The binder covered a largely nonpolar, helical patch on a bacterial TIGR04076 family protein, along with the loops around it, using two helices and the loop that joins them.

Target sequence: MRHSVQVTVESIFGHCSAGLKKGDSFIIRDHGCMKLENSDGFCPELFFVAFPTCMAFAAGGSLRWEQDGVALVACPDPEARVVARIERV

Starting binder: SRRLERRIEGFASAWAYVFLYVDDDEEGYEELVRAFGRALVMFAYVFGGLSPADEEEIEEVKRRLYRAVARKLREEDPEVRRRFVEAYRRLFGQ

Here is the predicted structure of the unmutated complex.
């Protein structure tokens, strides 16, 4: 991995049954193998929709839709309406 | 099953959106495709409810997610799909 990647809850416009709140975050780091940090209680659906962007950043790639080095993704759960930001750290 | 189908579509969209727009060198692209291959297995375990002993079922879930990604790429940019399919075949023999 070329970068560690942080996923942070940017906004919540509905009700997230996982209990996520704005500012909640987790980090994907490389310690000889991929390690997920601060992910206790995090929603696996959000993780899986964020993961492709995380892996693109971790591999040293960039995405055309970035704004100031940040990519936004949305949780597919229509009731939660969670938006997360993804950035290299 | 209906829930699994919706998750397949949503996760496939997330992967397709990245493959359509990623800018990287070939080494980084291969690393991304390897991550995708691992994500297929993780998806089968986490959302398919499968274990390593369920070999055929795991392969079927992987195929469903893979095909959803390839279809979405074809719909948006057939050249991106071609690059993705060729890279995946080179790395995993599929």
């Amino acid at each position: 991995m070329r970068h560690s990647v942080q996923v942070t809850v940017e906004s919540i416009f509905g009700h997230c049954s996982a209990g996520l709140k704005k500012g909640d975050s987790f980090i994907i780091r490389d310690h000889g193998c991929m390690k997920l940090e601060n992910s206790d209680g995090f929603c696996p659906e959000l993780f899986f929709v964020a993961f492709p962007t995380c892996m693109a950043f971790a591999a040293g790639g960039s995405l055309r839709w970035e704004q100031d080095g940040v990519a936004l993704v949305a949780c597919p759960d229509p009731e939660a309406r969670v938006v997360a930001r993804i950035e290299r750290v | 099953s209906r829930r699994l189908e919706r998750r397949i579509e949503g996760f496939a969209s997330a992967w397709a959106y990245v493959f359509l727009y990623v800018d990287d060198d070939e080494e980084g692209y291969e690393e991304l495709v390897r991550a995708f291959g691992r994500a297929l297995v993780m998806f089968a375990y986490v959302f398919g409810g499968l274990s390593p002993a369920d070999e055929e079922e795991i392969e079927e879930v992987k195929r469903r997610l893979y095909r959803a990604v390839a279809r979405k790429l074809r719909e948006e940019d057939p050249e991106v799909r071609r690059r993705f399919v060729e890279a995946y075949r080179r790395l995993f023999g599929q």

All structures and binding effects described here were computed, and none was measured. Each candidate made one replacement in the current lead, meaning the best binder up to that point, and was compared with it.

## Candidate 1: Y17R

Tyr17, in the binder's first helix, lay against the target's Trp65. Arginine came out ahead in the prediction and was carried forward. It kept that contact and added backbone hydrogen bonds with the target's Trp65 and Leu72. These may have helped, although they came and went in later models, so removing a poorly suited ring is another possible explanation.

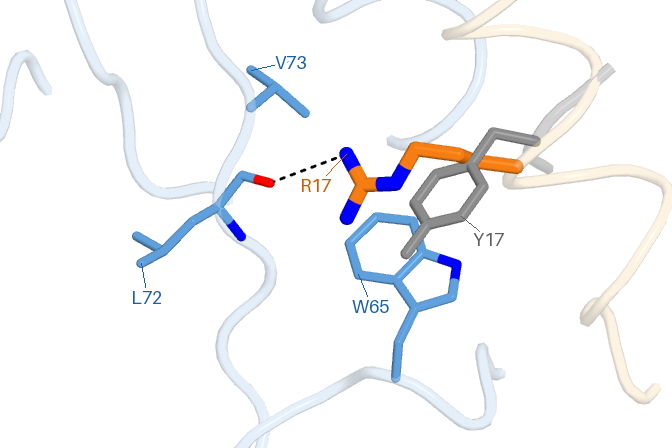
Y17R near the target's Trp65, Leu72 and Val73, with the old side chain gray, the new one orange and target residues blue. Only one of the repeated predictions is pictured each time, with dashes for its possible hydrogen bonds; the discussion ignores those that don't recur across predictions.

## Candidate 2: G10A

The binder's Gly10, also in the first helix, only grazed Pro76 in a target loop. The calculation favored alanine, which joined the current lead. Its methyl group rested on the proline, probably filling a small gap, and alanine's greater helix propensity may also have contributed.

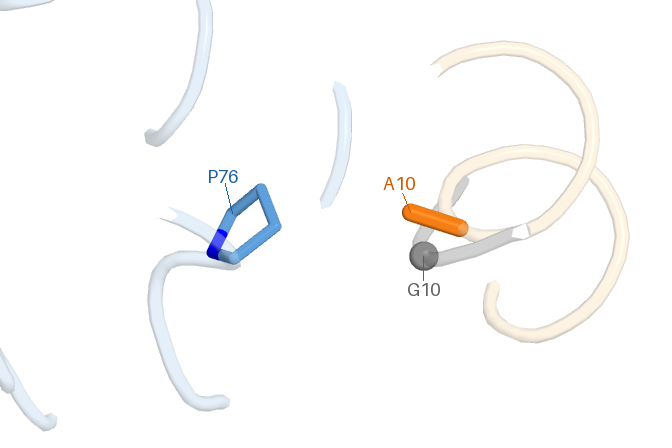
G10A beside the target's Pro76.

## Candidate 3: F47M

In the binder's second helix, Phe47 contacted the target's Pro44, Glu45 and Phe48. Methionine was predicted to be neutral and was not kept. It reached the same residues, suggesting that a flexible hydrophobic chain could stand in for the ring.

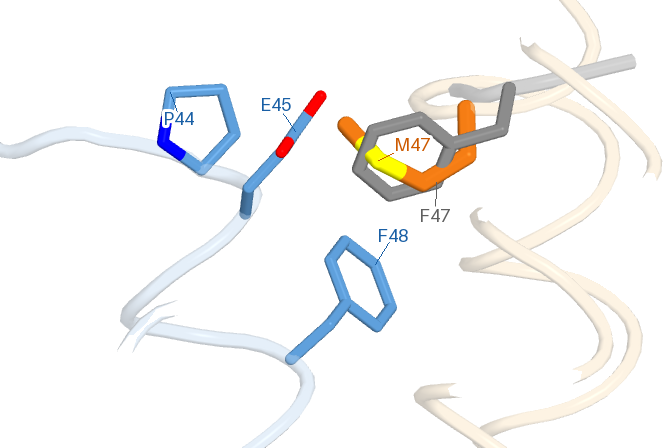
F47M with the target's Pro44, Glu45 and Phe48.

## Candidate 4: D24I

Asp24, in the binder's connecting loop, sat against the target's Gly61. Predicted affinity was higher with isoleucine, and this candidate became the current lead. Ile24 touched the target's Ala59 as well as Gly61. A hydrophobic side chain probably suited these small, uncharged residues better than a carboxylate, which is costly to withdraw from water.

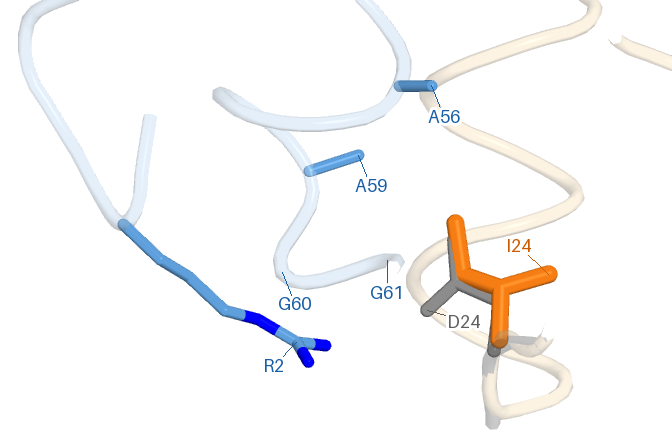
D24I among the target's Ala56, Ala59, Gly60 and Gly61.

## Candidate 5: R7Y

Arg7, in the binder's first helix, lay along the target's Glu45 and formed a salt bridge with it. Tyrosine came out level in the prediction, so arginine stayed. The new side chain touched Glu45 and hydrogen-bonded to it, perhaps making up for the lost charge pair.

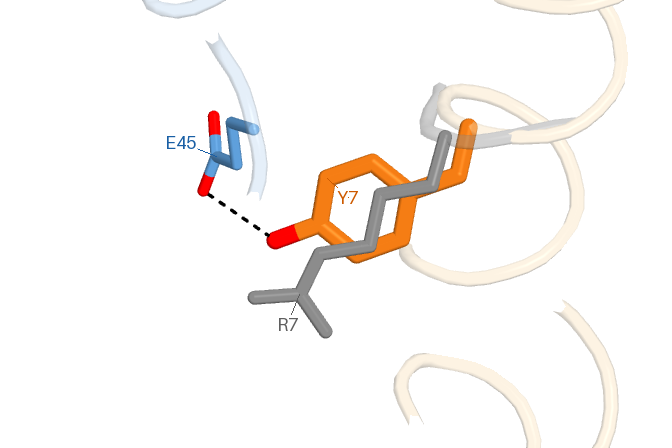
R7Y next to the target's Glu45.

## Candidate 6: R7V

The same binder arginine, paired with the target's Glu45, was next replaced by valine. The calculation showed no preference, and the current lead stood. Valine still touched Glu45 but could offer no polar side-chain interaction, which suggests that neither the salt bridge nor tyrosine's hydrogen bond added much.

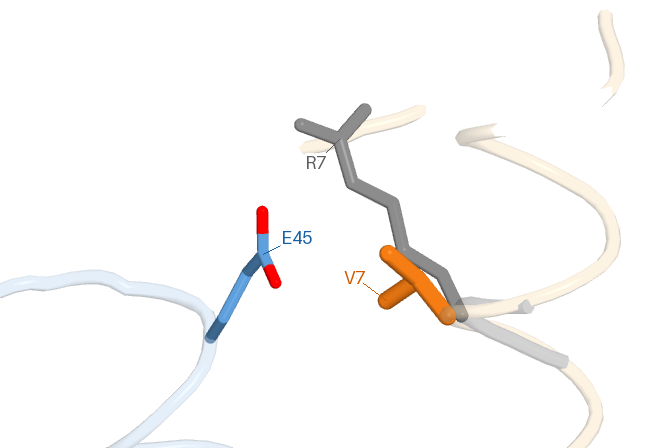
R7V next to the target's Glu45.

## Candidate 7: R17E

By this point the binder's Arg17 simply leaned on the target's Trp65. Reversing its charge was predicted to be neutral, and arginine was retained. Glutamate made only glancing contact with Trp65. The earlier gain at this position therefore seems unlikely to have come from positive charge, and may have owed more to removing tyrosine.

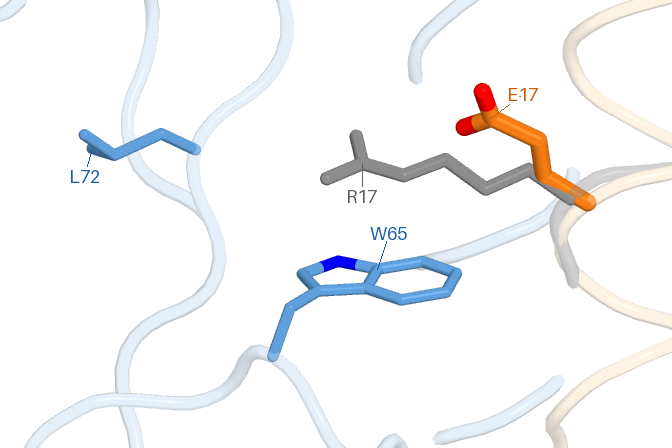
R17E near the target's Trp65 and Leu72.

## Candidate 8: E27R

Glu27, in the binder's second helix, formed a salt bridge with the target's Arg2. Predicted affinity was about the same with arginine, which was not adopted. The replacement put two positive charges close together, so the contacts do not explain why it was tolerated, though water may have screened them.

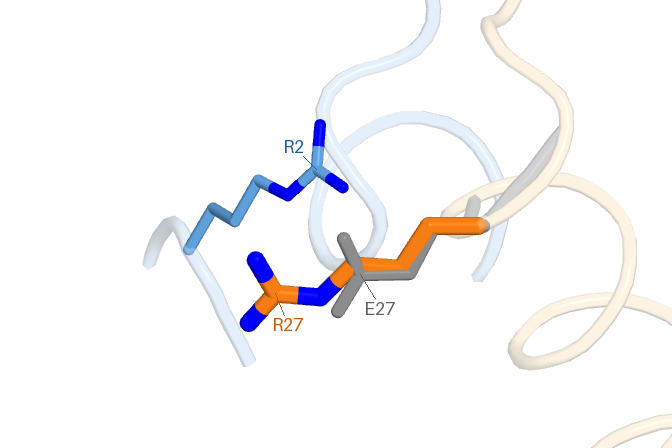
E27R opposite the target's Arg2.

## Candidate 9: E31Q

One turn further along, the binder's Glu31 rested against the target's Ala59. Glutamine was neither favored nor disfavored by the calculation, leaving Glu31 in place. The amide scarcely reached Ala59, implying that this contact mattered little.

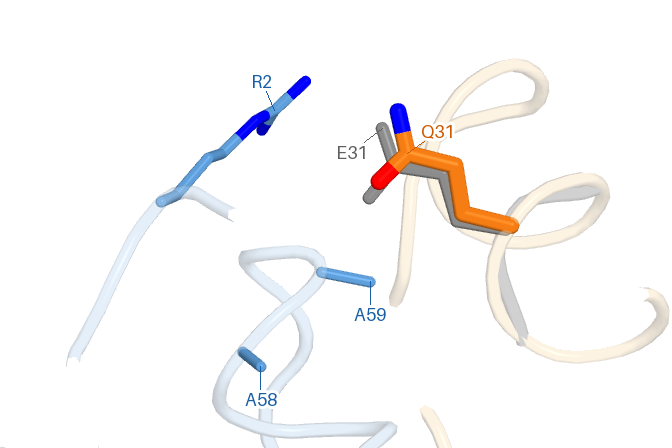
E31Q with the target's Arg2, Ala58 and Ala59.

## Candidate 10: D23N

Asp23, in the binder's loop, shared a main-chain hydrogen bond with the target's Ser62. Asparagine left the prediction essentially unchanged and was not carried forward. The bond persisted, as might be expected when the side chain takes no part in it.

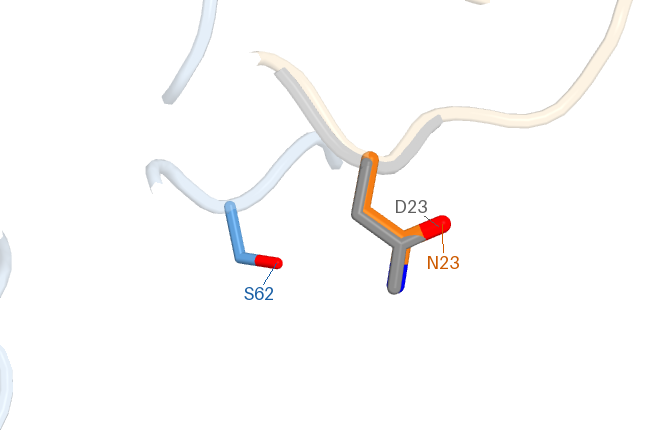
D23N beside the target's Ser62.

## Candidate 11: D23P

Proline was then placed at the same binder position, where aspartate's backbone met the target's Ser62. This replacement was predicted to be deleterious and was dropped. The hydrogen bond survived and proline added contact with the target's Arg64, so the local contacts do not account for the loss. Since asparagine was tolerated, proline's restricted backbone geometry is a likelier cause than the missing charge.

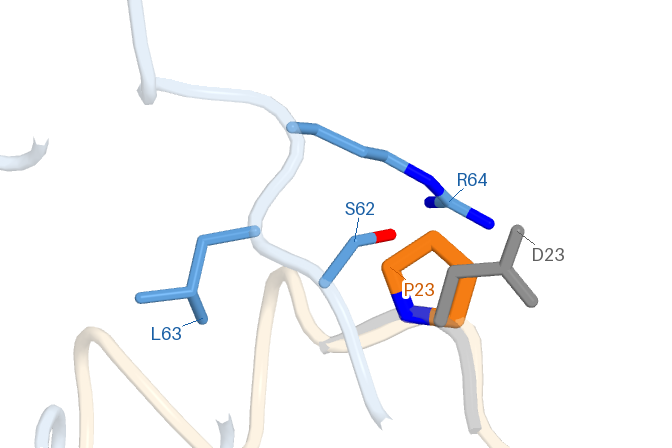
D23P alongside the target's Ser62, Leu63 and Arg64.

## Candidate 12: Y21N

Tyr21, at the end of the binder's first helix, touched the target's Arg64 and Trp65 and made a main-chain hydrogen bond with Arg64. Asparagine finished about even in the calculation, and tyrosine remained. The smaller residue preserved these interactions, so the ring appeared dispensable.

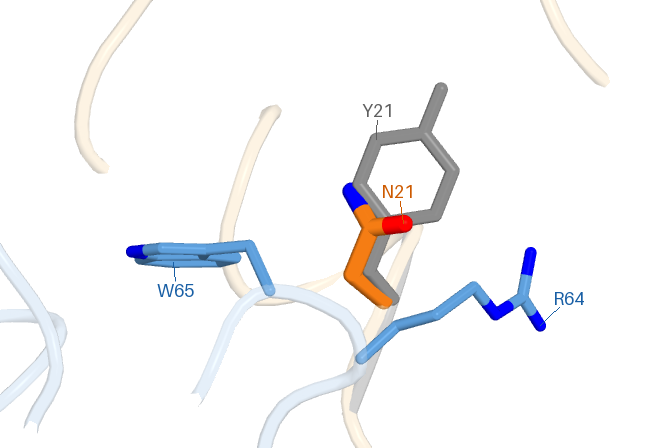
Y21N against the target's Arg64 and Trp65.

## Candidate 13: R6K

The binder's Arg6, in the first helix, formed a salt bridge with the target's Glu45 and touched its Pro78. Lysine had no clear effect on predicted affinity and was not kept. It made no lasting contact with the target, suggesting that arginine's interactions here were of little net value.

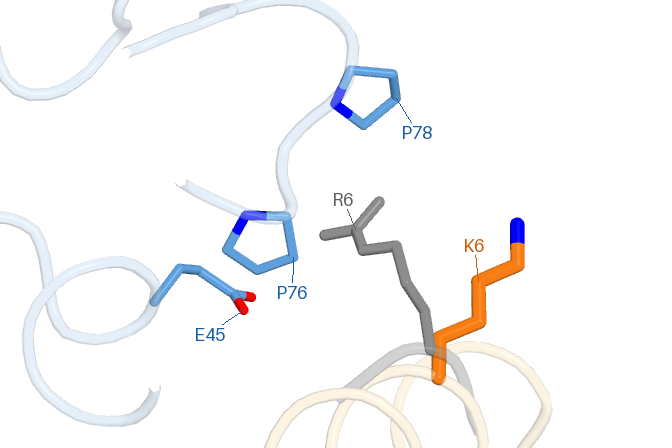
R6K near the target's Glu45, Pro76 and Pro78.

## Candidate 14: I24E

Ile24 in the binder's loop covered the target's Ala59 and Gly61. Glutamate came out behind in the prediction, so isoleucine stayed. Glu24 touched Gly61 and hydrogen-bonded to its backbone, but lost Ala59. Both acidic residues had now ranked below isoleucine, consistent with nonpolar contact being worth more here than a hydrogen bond from a charged group.

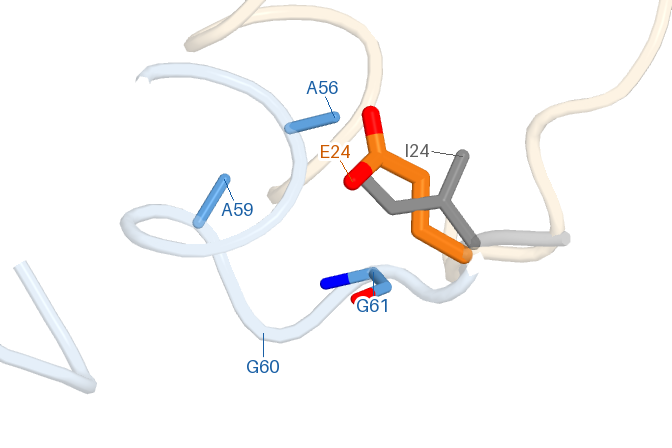
I24E among the target's Ala56, Ala59, Gly60 and Gly61.

## Candidate 15: M42F

Met42, in the binder's second helix, nestled against the target's Phe47, Phe48 and Phe51. Phenylalanine was predicted to be neutral, and methionine was retained. The ring contacted only Phe48, where its broad face may have offset the narrower reach.

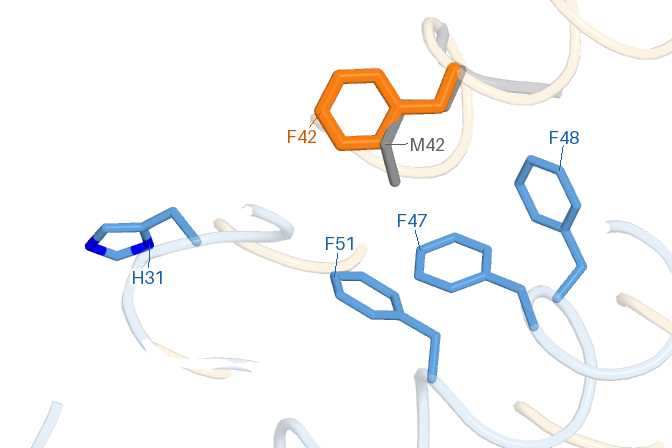
M42F with the target's His31, Phe47, Phe48 and Phe51.

## Candidate 16: V22L

The binder's loop residue Val22 sat against the target's Leu63. The calculation rated leucine about equal, so the current lead was unchanged. Leucine met the same partner, and its extra carbon apparently added little.

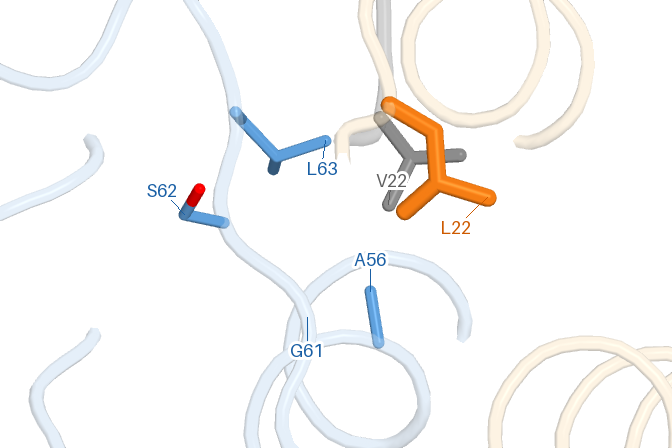
V22L near the target's Ala56, Gly61, Ser62 and Leu63.

## Candidate 17: S51G

Ser51, in the loop after the binder's second helix, had no persistent contact with the target. Predicted affinity held steady with glycine, which was not adopted. It too stayed off the target, the likely reason for the lack of effect.

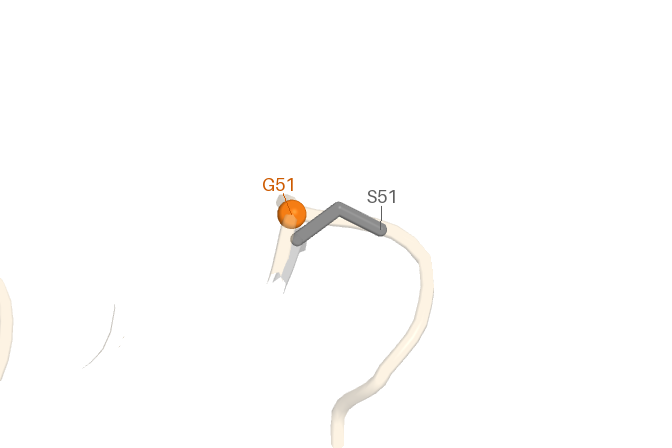
S51G, with no target residue close enough to be drawn.

## The best design and what the predictions favor

Candidate 4, carrying G10A, Y17R and D24I, was the best overall and came out far ahead of the starting binder in the prediction, with a confidently modelled interface.

Final binder: SRRLERRIEAFASAWARVFLYVDIDEEGYEELVRAFGRALVMFAYVFGGLSPADEEEIEEVKRRLYRAVARKLREEDPEVRRRFVEAYRRLFGQ

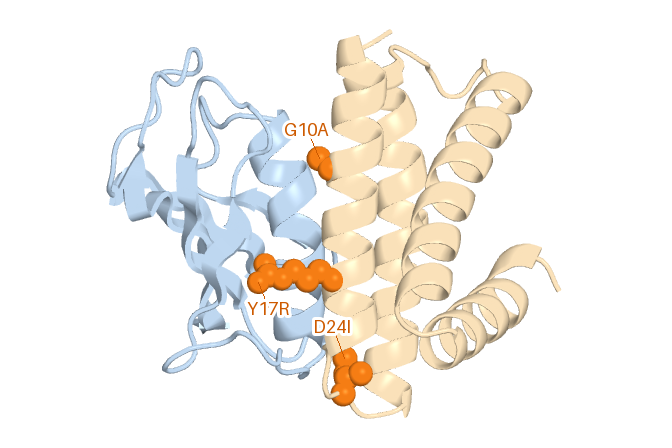
The final complex, with the target pale blue, the binder pale orange and side chains that differ from the start as orange spheres.

The modelled interface centered on hydrophobic contact. The binder's Phe11, Met42, Phe43, Val46 and Phe47 gathered around the target's Phe48, while its Ala14, Trp15, Val18, Leu32, Ala35 and Ala39 covered the target's helical surface from Val49 to Ala56. Of these binder positions, only 42 and 47 were varied, and each accepted methionine or phenylalanine. Binder residues 21 and 23 held the target's Arg64 and Ser62 through backbone hydrogen bonds.

Around that core, the predictions favor alanine over glycine at binder position 10, a hydrophobic residue such as isoleucine at 24, and a flexible polar side chain of either charge over tyrosine at 17. They place little weight on the individual salt bridges from positions 6, 7 and 27, and they argue against proline at 23 or an acidic side chain at 24.